Biochemist: A leucine sits on a strand in the middle of this site, between two prolines and a phenylalanine. The target is a bacterial DUF1353 domain-containing protein.

Its sequence is: MWITDVHVTDVDGSFGDFMLEEALVYMDGNDKEWITPPLFVSDLSSIPALLRPFIPKTILGKAPWLHDYLYRTQPEGVTRKRADQLFKEGALDEGMPHWKSHIMYRGLRLGGWMAWRKNKKLISSGVA

The starting minibinder, 64 residues long, is: MSARDELLLREARQYIRYLEAYLRNGTPPENAPEAAKSFRSPEDARKNLRYARRLVRKIERRRA

This is the structural model for those sequences.
């Protein structure tokens, strides 16, 4: 269940680059709270380019924000599979049709590993 | 303006100071905002700095 709405600013007028003006809060089906902080900037790059046409350019869904934040930060105990599940669950909760959410989930499972691996390497940068 | 705007302005100004210190020295201030966990390069930091500065100006215009 989404506790908050997405409030963003488009600070340079380009598509895909937005900054959260307010924390985005999701309560999952196990009553765990997931917080995407204010000031987080995203172009939603955790979603493979092939899947992006299924997300309207003029509407920023809540699920893509949480998903990108989890991919970039990879909190302890959070797997790529769990982040992808949260996208599907969150998308269903904001009204995405089941067939579309399933297609999106499968696409993330197949293609999200590249973004996850890139971010994981960046997180561990500075390890000799 | 609203209490929400005041908090956001305060957080954005803190983030700007963090980003400026990072870009200047590579040694950020102690209490990094949670958003700082999401960027990984000087290029990301410059982008985030540009957006945070624009957000501050946007809020300040609403208060005027």
């Amino acid at each position: 269940m989404w506790i908050t709405d997405v409030h963003v600013t488009d600070v340079d007028g380009s598509f895909g680059d937005f900054m959260l003006e307010e924390a985005l809060v999701y309560m999952d089906g196990n009553d765990k709270e997931w917080i995407t902080p204010p000031l987080f900037v995203s172009d939603l790059s955790s979603i493979p380019a092939l899947l992006r046409p299924f997300i309207p350019k003029t509407i920023l869904g809540k699920a893509p924000w949480l998903h990108d934040y989890l991919y970039r930060t990879q909190p302890e105990g959070v797997t790529r599979k769990r982040a992808d599940q949260l996208f599907k669950e969150g998308a269903l909760d904001e009204g995405m049709p089941h067939w579309k959410s399933h297609i999106m989930y499968r696409g993330l499972r197949l293609g999200g590993w590249m973004a996850w691996r890139k971010n994981k390497k960046l997180i561990s940068s500075g390890v000799a | 303006m609203s209490a929400r705007d005041e908090l956001l302005l305060r957080e954005a100004r803190q983030y700007i100071r963090y980003l400026e210190a990072y870009l200047r020295n590579g040694t950020p201030p102690e209490n990094a905002p949670e958003a700082a966990k999401s960027f990984r390069s000087p290029e990301d930091a410059r982008k985030n700095l540009r957006y945070a500065r624009r957000l501050v100006r946007k809020i300040e215009r609403r208060r005027a």

Structural biologist: The structures here are computed, so every effect on binding is a prediction, not a measurement.

Biochemist: What does Y15W/N48S do to the binder?

Structural biologist: It is predicted to bind more weakly, so the starting design remains the current lead. Y15 in helix 1 originally rests on target L39, and N48 in helix 3 on target V41. The variant has no reliable placement, and neither substitution can be blamed alone.

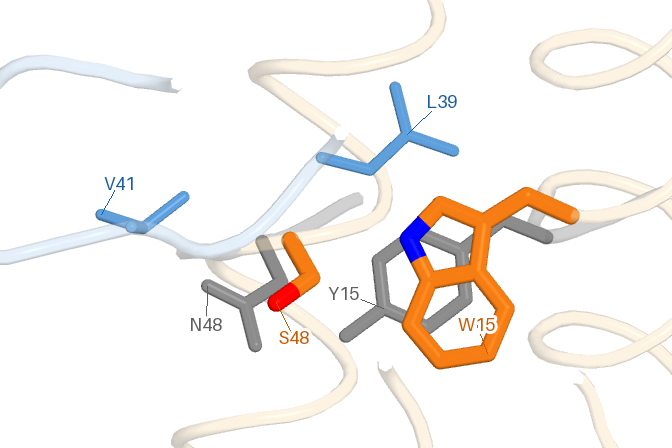
Y15W/N48S near target L39 and V41, with old side chains gray, new ones orange and target residues blue. Throughout, dashed lines are the polar contacts of just the one model drawn; some don't hold up in repeat predictions, and the text doesn't count them.

Biochemist: And Y51R/L55Y, both in helix 3?

Structural biologist: This design is also predicted to bind more weakly. Y51 covers target D17, M19 and V41, while L55 meets target M19 and E21. The pair may disturb that partly hydrophobic packing, though the new arrangement is uncertain.

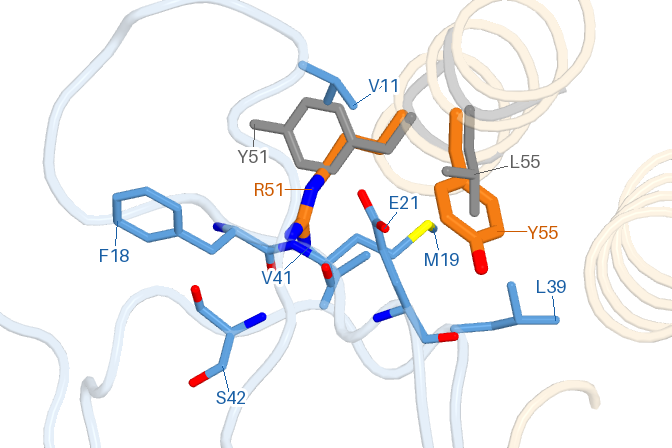
Y51R/L55Y overlaid on the earlier pose, near target M19, E21 and V41.

Biochemist: What about E11R/S38A/Y51M?

Structural biologist: It is predicted to bind more tightly and becomes the current lead. R11 leans on target P38, which E11 only grazed. In helix 2, A38 keeps target F40 and trades a backbone hydrogen bond with target R72 for packing on Y69 and R72. M51 adds target F18 to the tyrosine's contacts. Any of the three could contribute.

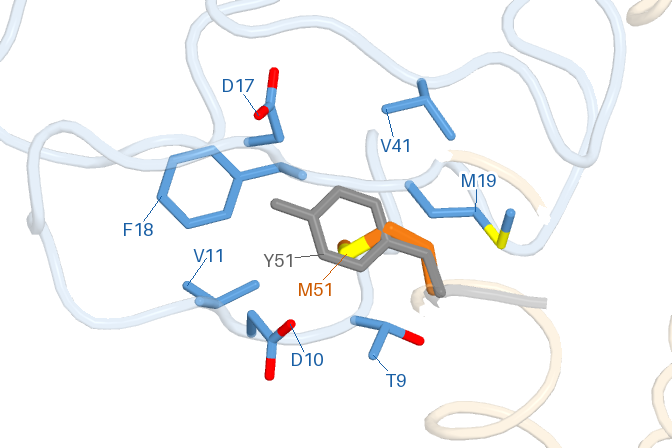
Y51M with target D17, F18, M19 and V41.

Biochemist: How does E34F/K47R fare?

Structural biologist: Predicted binding is much weaker. In the current lead, E34 touches target P37 and K47 forms a salt bridge with target D17. The larger replacements may fit poorly, but there is no dependable pose to show it.

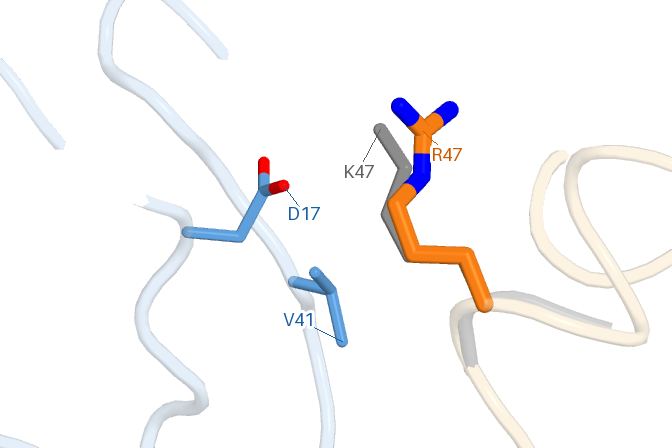
K47R overlaid on the earlier pose, beside target D17 and V41.

Biochemist: And M51A?

Structural biologist: It is predicted to bind about as well, and M51 stays. Alanine keeps target M19 and picks up V11, but loses D17, F18 and V41. Binder K47 now reaches target V41, perhaps compensating, while binder R54 leaves target T9.

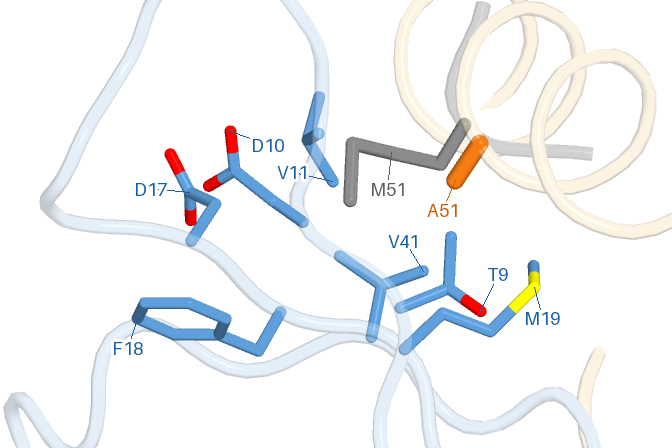
M51A among target V11, D17, F18, M19 and V41.

Biochemist: What does N48R do?

Structural biologist: The design is predicted to bind far more weakly. Asparagine lies against target V41, and with arginine the binder finds no convincing position. I infer that this spot lacks room for a long, charged side chain.

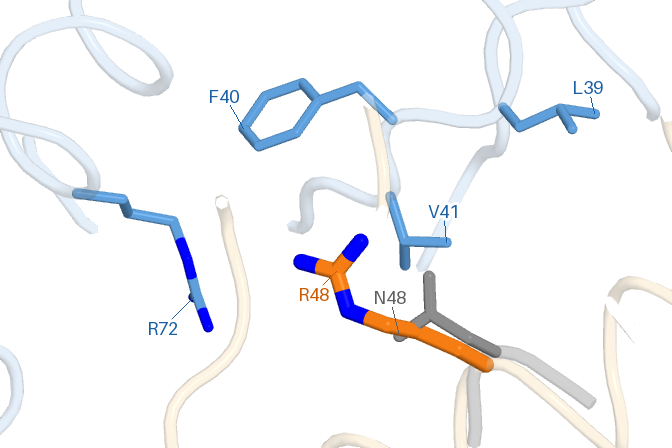
N48R near target L39, F40, V41 and R72.

Biochemist: And A12P/N48A?

Structural biologist: Much weaker binding is predicted again, with no trustworthy pose. Binder A12 only brushes target L39, but proline could disrupt helix 1. Shortening N48 could also cost its contact with target V41.

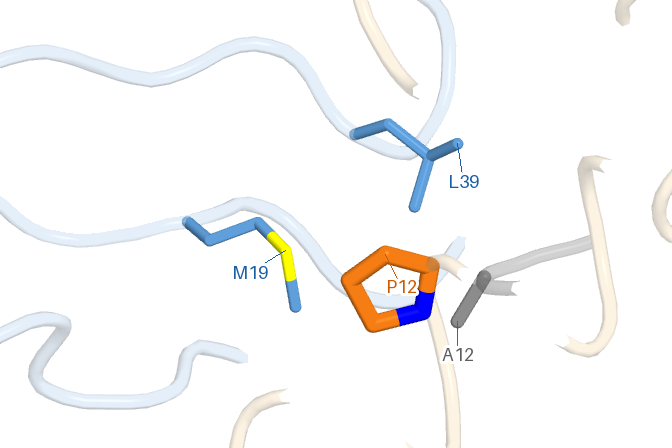
A12P beside target M19 and L39.

Biochemist: What about R54S in helix 3?

Structural biologist: Predicted binding hardly changes, so R54 stays. Arginine lies on target T9, whereas serine merely skims target D10, V11 and D12. Binder L55 takes up the T9 contact, which may offset the loss.

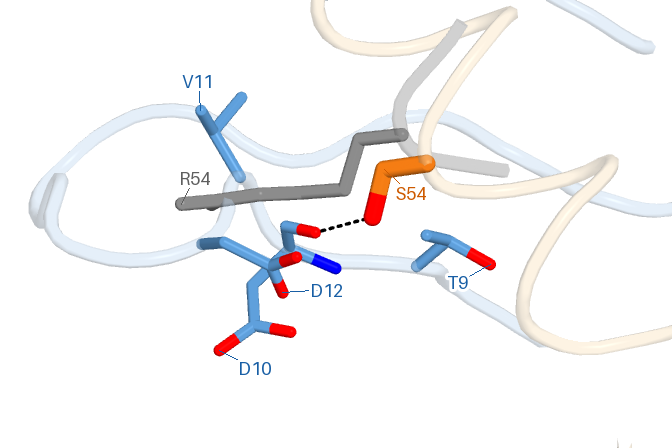
R54S along target T9, D10, V11 and D12.

Biochemist: And A35V/M51Y?

Structural biologist: This one is predicted to bind more tightly, and both substitutions are carried forward. V35 in helix 2 adds target P37 to alanine's contacts with L39 and F40, a nonpolar patch suited to valine. The restored Y51 exchanges target F18 and M19 for V11 and D12, keeps V41, and hydrogen-bonds to D17.

Binder R54 and K58 also gain hydrogen bonds to the target backbone at V11 and D10. Meanwhile binder A38, K47 and N48 lose packing on target R72, D17 and V41, respectively. The credit belongs to the pair.

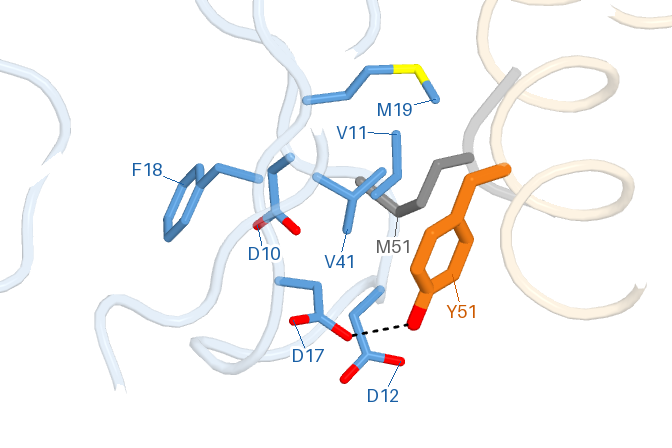
M51Y with target V11, D12, D17 and V41.

Biochemist: How about A52D, also in helix 3?

Structural biologist: It is predicted to bind much more weakly, and its placement is unresolved. A52 sits just within reach of target M19, so aspartate may force a charge into tight, nonpolar surroundings.

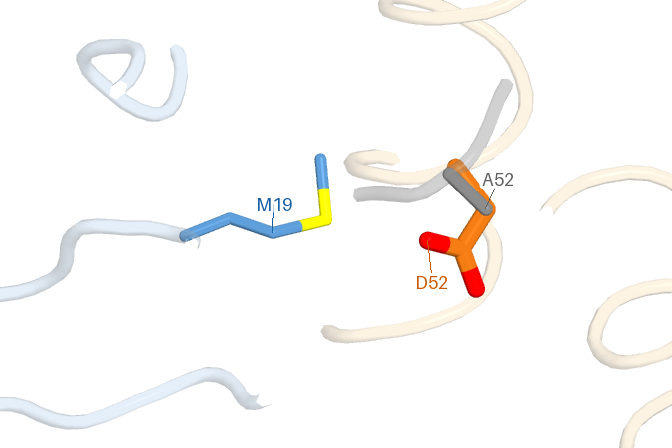
A52D next to target M19.

Biochemist: What happens with Y15F/R40H?

Structural biologist: Tighter binding is predicted, making this the current lead. F15 rests on target L39 as tyrosine did. In the binder's loop, H40 preserves arginine's hydrogen bond to the backbone of target R72 and its packing on L122 and I123. These unchanged contacts don't explain the gain.

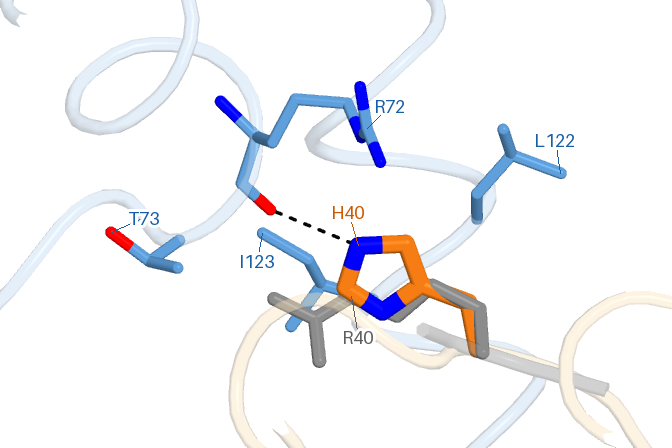
R40H with target R72, T73, L122 and I123.

Biochemist: And R63S, at the end of helix 3?

Structural biologist: It is predicted to bind more tightly and is kept. Neither side chain has a lasting contact with the target, and binder K58 loses its packing on target T9, so the interface offers no clear reason.

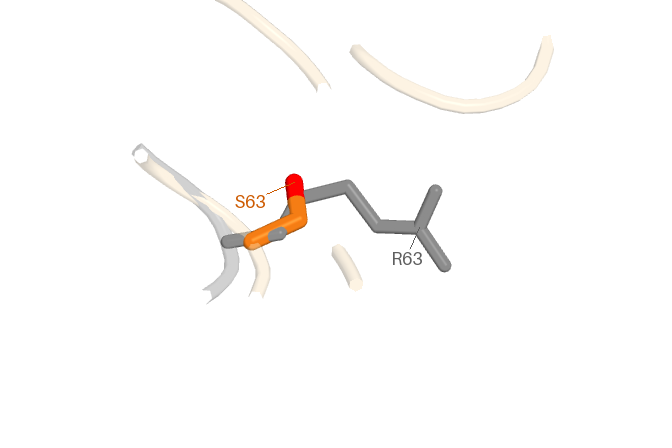
R63S, with no target residue close enough to draw.

Biochemist: What about E34P/I59V?

Structural biologist: This design is predicted to bind more tightly and takes over as the current lead. P34 meets target P37 as glutamate did, V59 gives up a faint contact with target E21, and binder K58 regains target T9. Proline may suit its nonpolar partner better, but its effect isn't isolated.

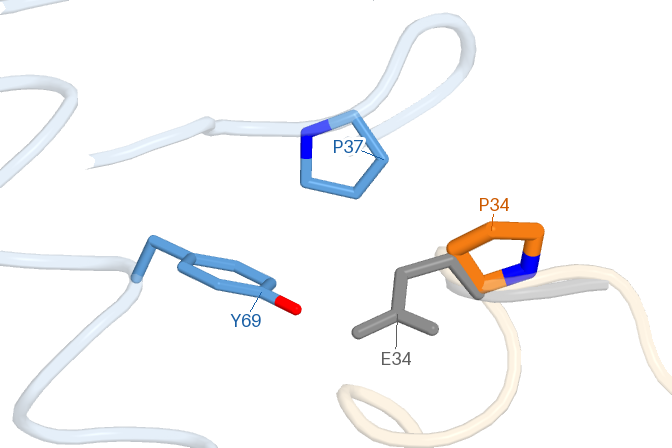
E34P near target P37 and Y69.

Biochemist: And A12G/R54V?

Structural biologist: Binding is predicted to stay about the same, and neither is adopted. G12 grazes target L39 like alanine. V54 still touches target V11 but loses the hydrogen bond to its backbone, suggesting that bond is dispensable.

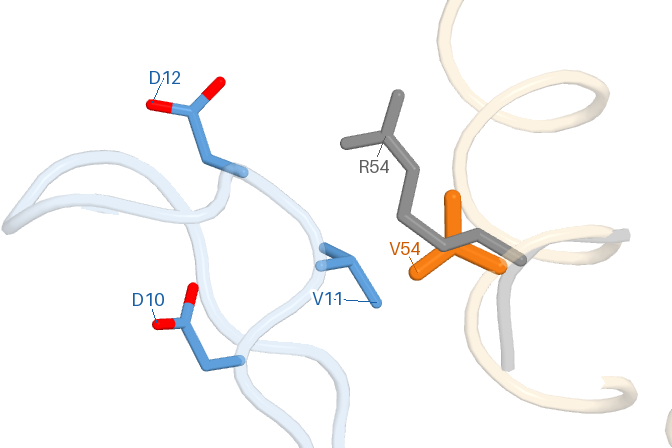
R54V beside target D10, V11 and D12.

Biochemist: How does L8F/N48Q fare?

Structural biologist: It is predicted to bind far more weakly. F8 in helix 1 keeps target E21 and adds L39, and Q48 presses on target V41, which N48 now only brushes. Binder K37 gains target T73, while binder K58 loses its hydrogen bond to target D10. The extra bulk may shift the binder unfavorably.

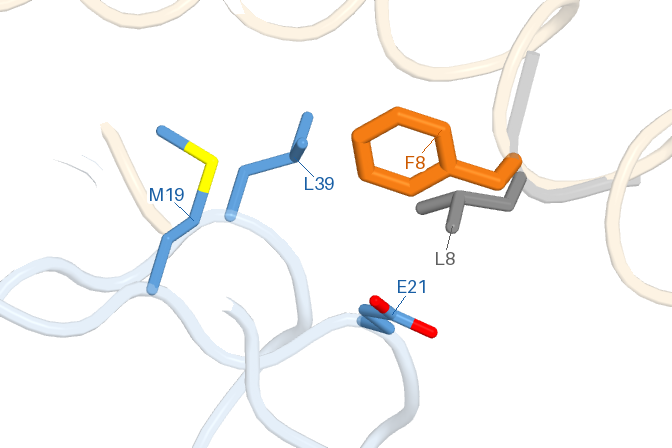
L8F near target M19, E21 and L39.

Biochemist: And R53K?

Structural biologist: Predicted binding is essentially unchanged, and R53 stays. Neither residue at this helix 3 position steadily engages the target, and the charge is conserved.

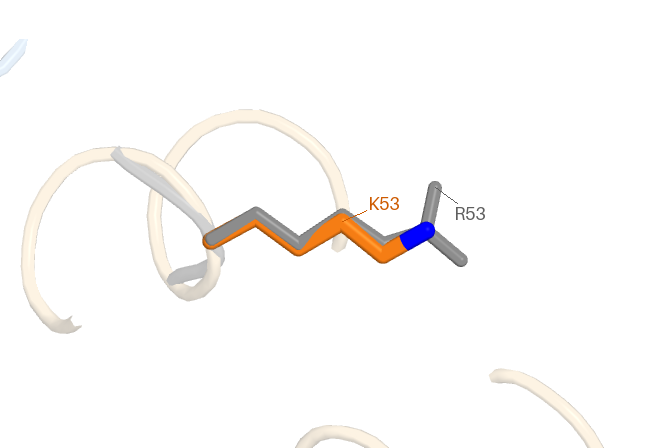
R53K, with no target residue near enough to show.

Biochemist: What does L55F do?

Structural biologist: It is predicted to bind more weakly, so leucine stays. Phenylalanine keeps target T9 and M19 and extends to E21 and L39. Binder R4 gains a salt bridge with target E21 but loses packing on E22. The ring reaches further, yet perhaps fits less well.

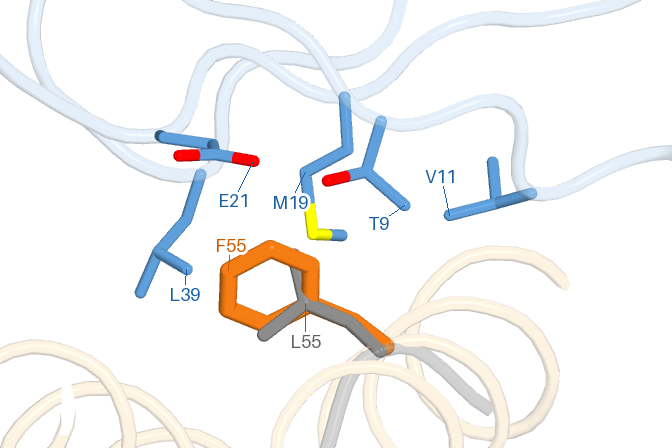
L55F among target T9, M19, E21 and L39.

Biochemist: Which design comes out best overall?

Structural biologist: The one carrying E11R/Y15F/E34P/A35V/S38A/R40H/I59V/R63S, with position 51 back at tyrosine. It is predicted to bind far more tightly than the start, with a confidently modelled interface.

Its sequence is: MSARDELLLRRARQFIRYLEAYLRNGTPPENAPPVAKAFHSPEDARKNLRYARRLVRKVERRSA

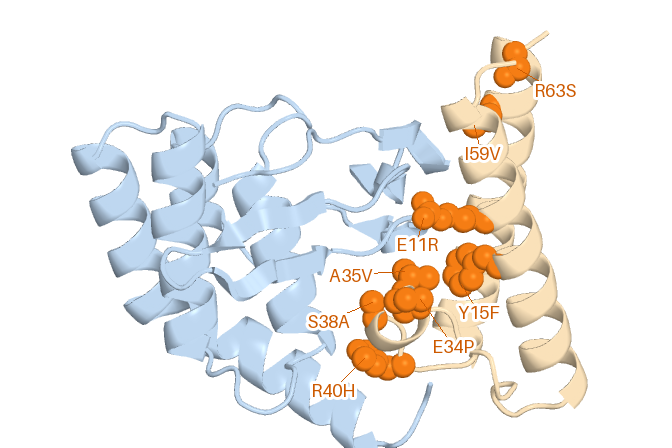
The final complex, with the target pale blue, the binder pale orange and side chains that differ from the start as orange spheres.

Biochemist: So what does this target want from a binder?

Structural biologist: The predictions favor nonpolar cover over target P37 to F40, supplied by binder F15, P34, V35 and A38, with R11 against target P38. Binder H40 bonds to the backbone of target R72 and lies on L122 and I123. These residues arrive in combinations, so their individual worth is uncertain.

On helix 3, the favored design has Y51 hydrogen-bonding to target D12 and D17, L55 on target T9 and M19, and K58 bonding to the backbone of target D10. Positive charges at binder R4, K47 and R62 pair with target E22, D17 and E21, respectively.

Binder position 54 tolerates smaller residues. The predictions argue for keeping binder N48, although only arginine is tested there alone, and against aspartate at 52, aromatic rings at 55 and probably proline at 12.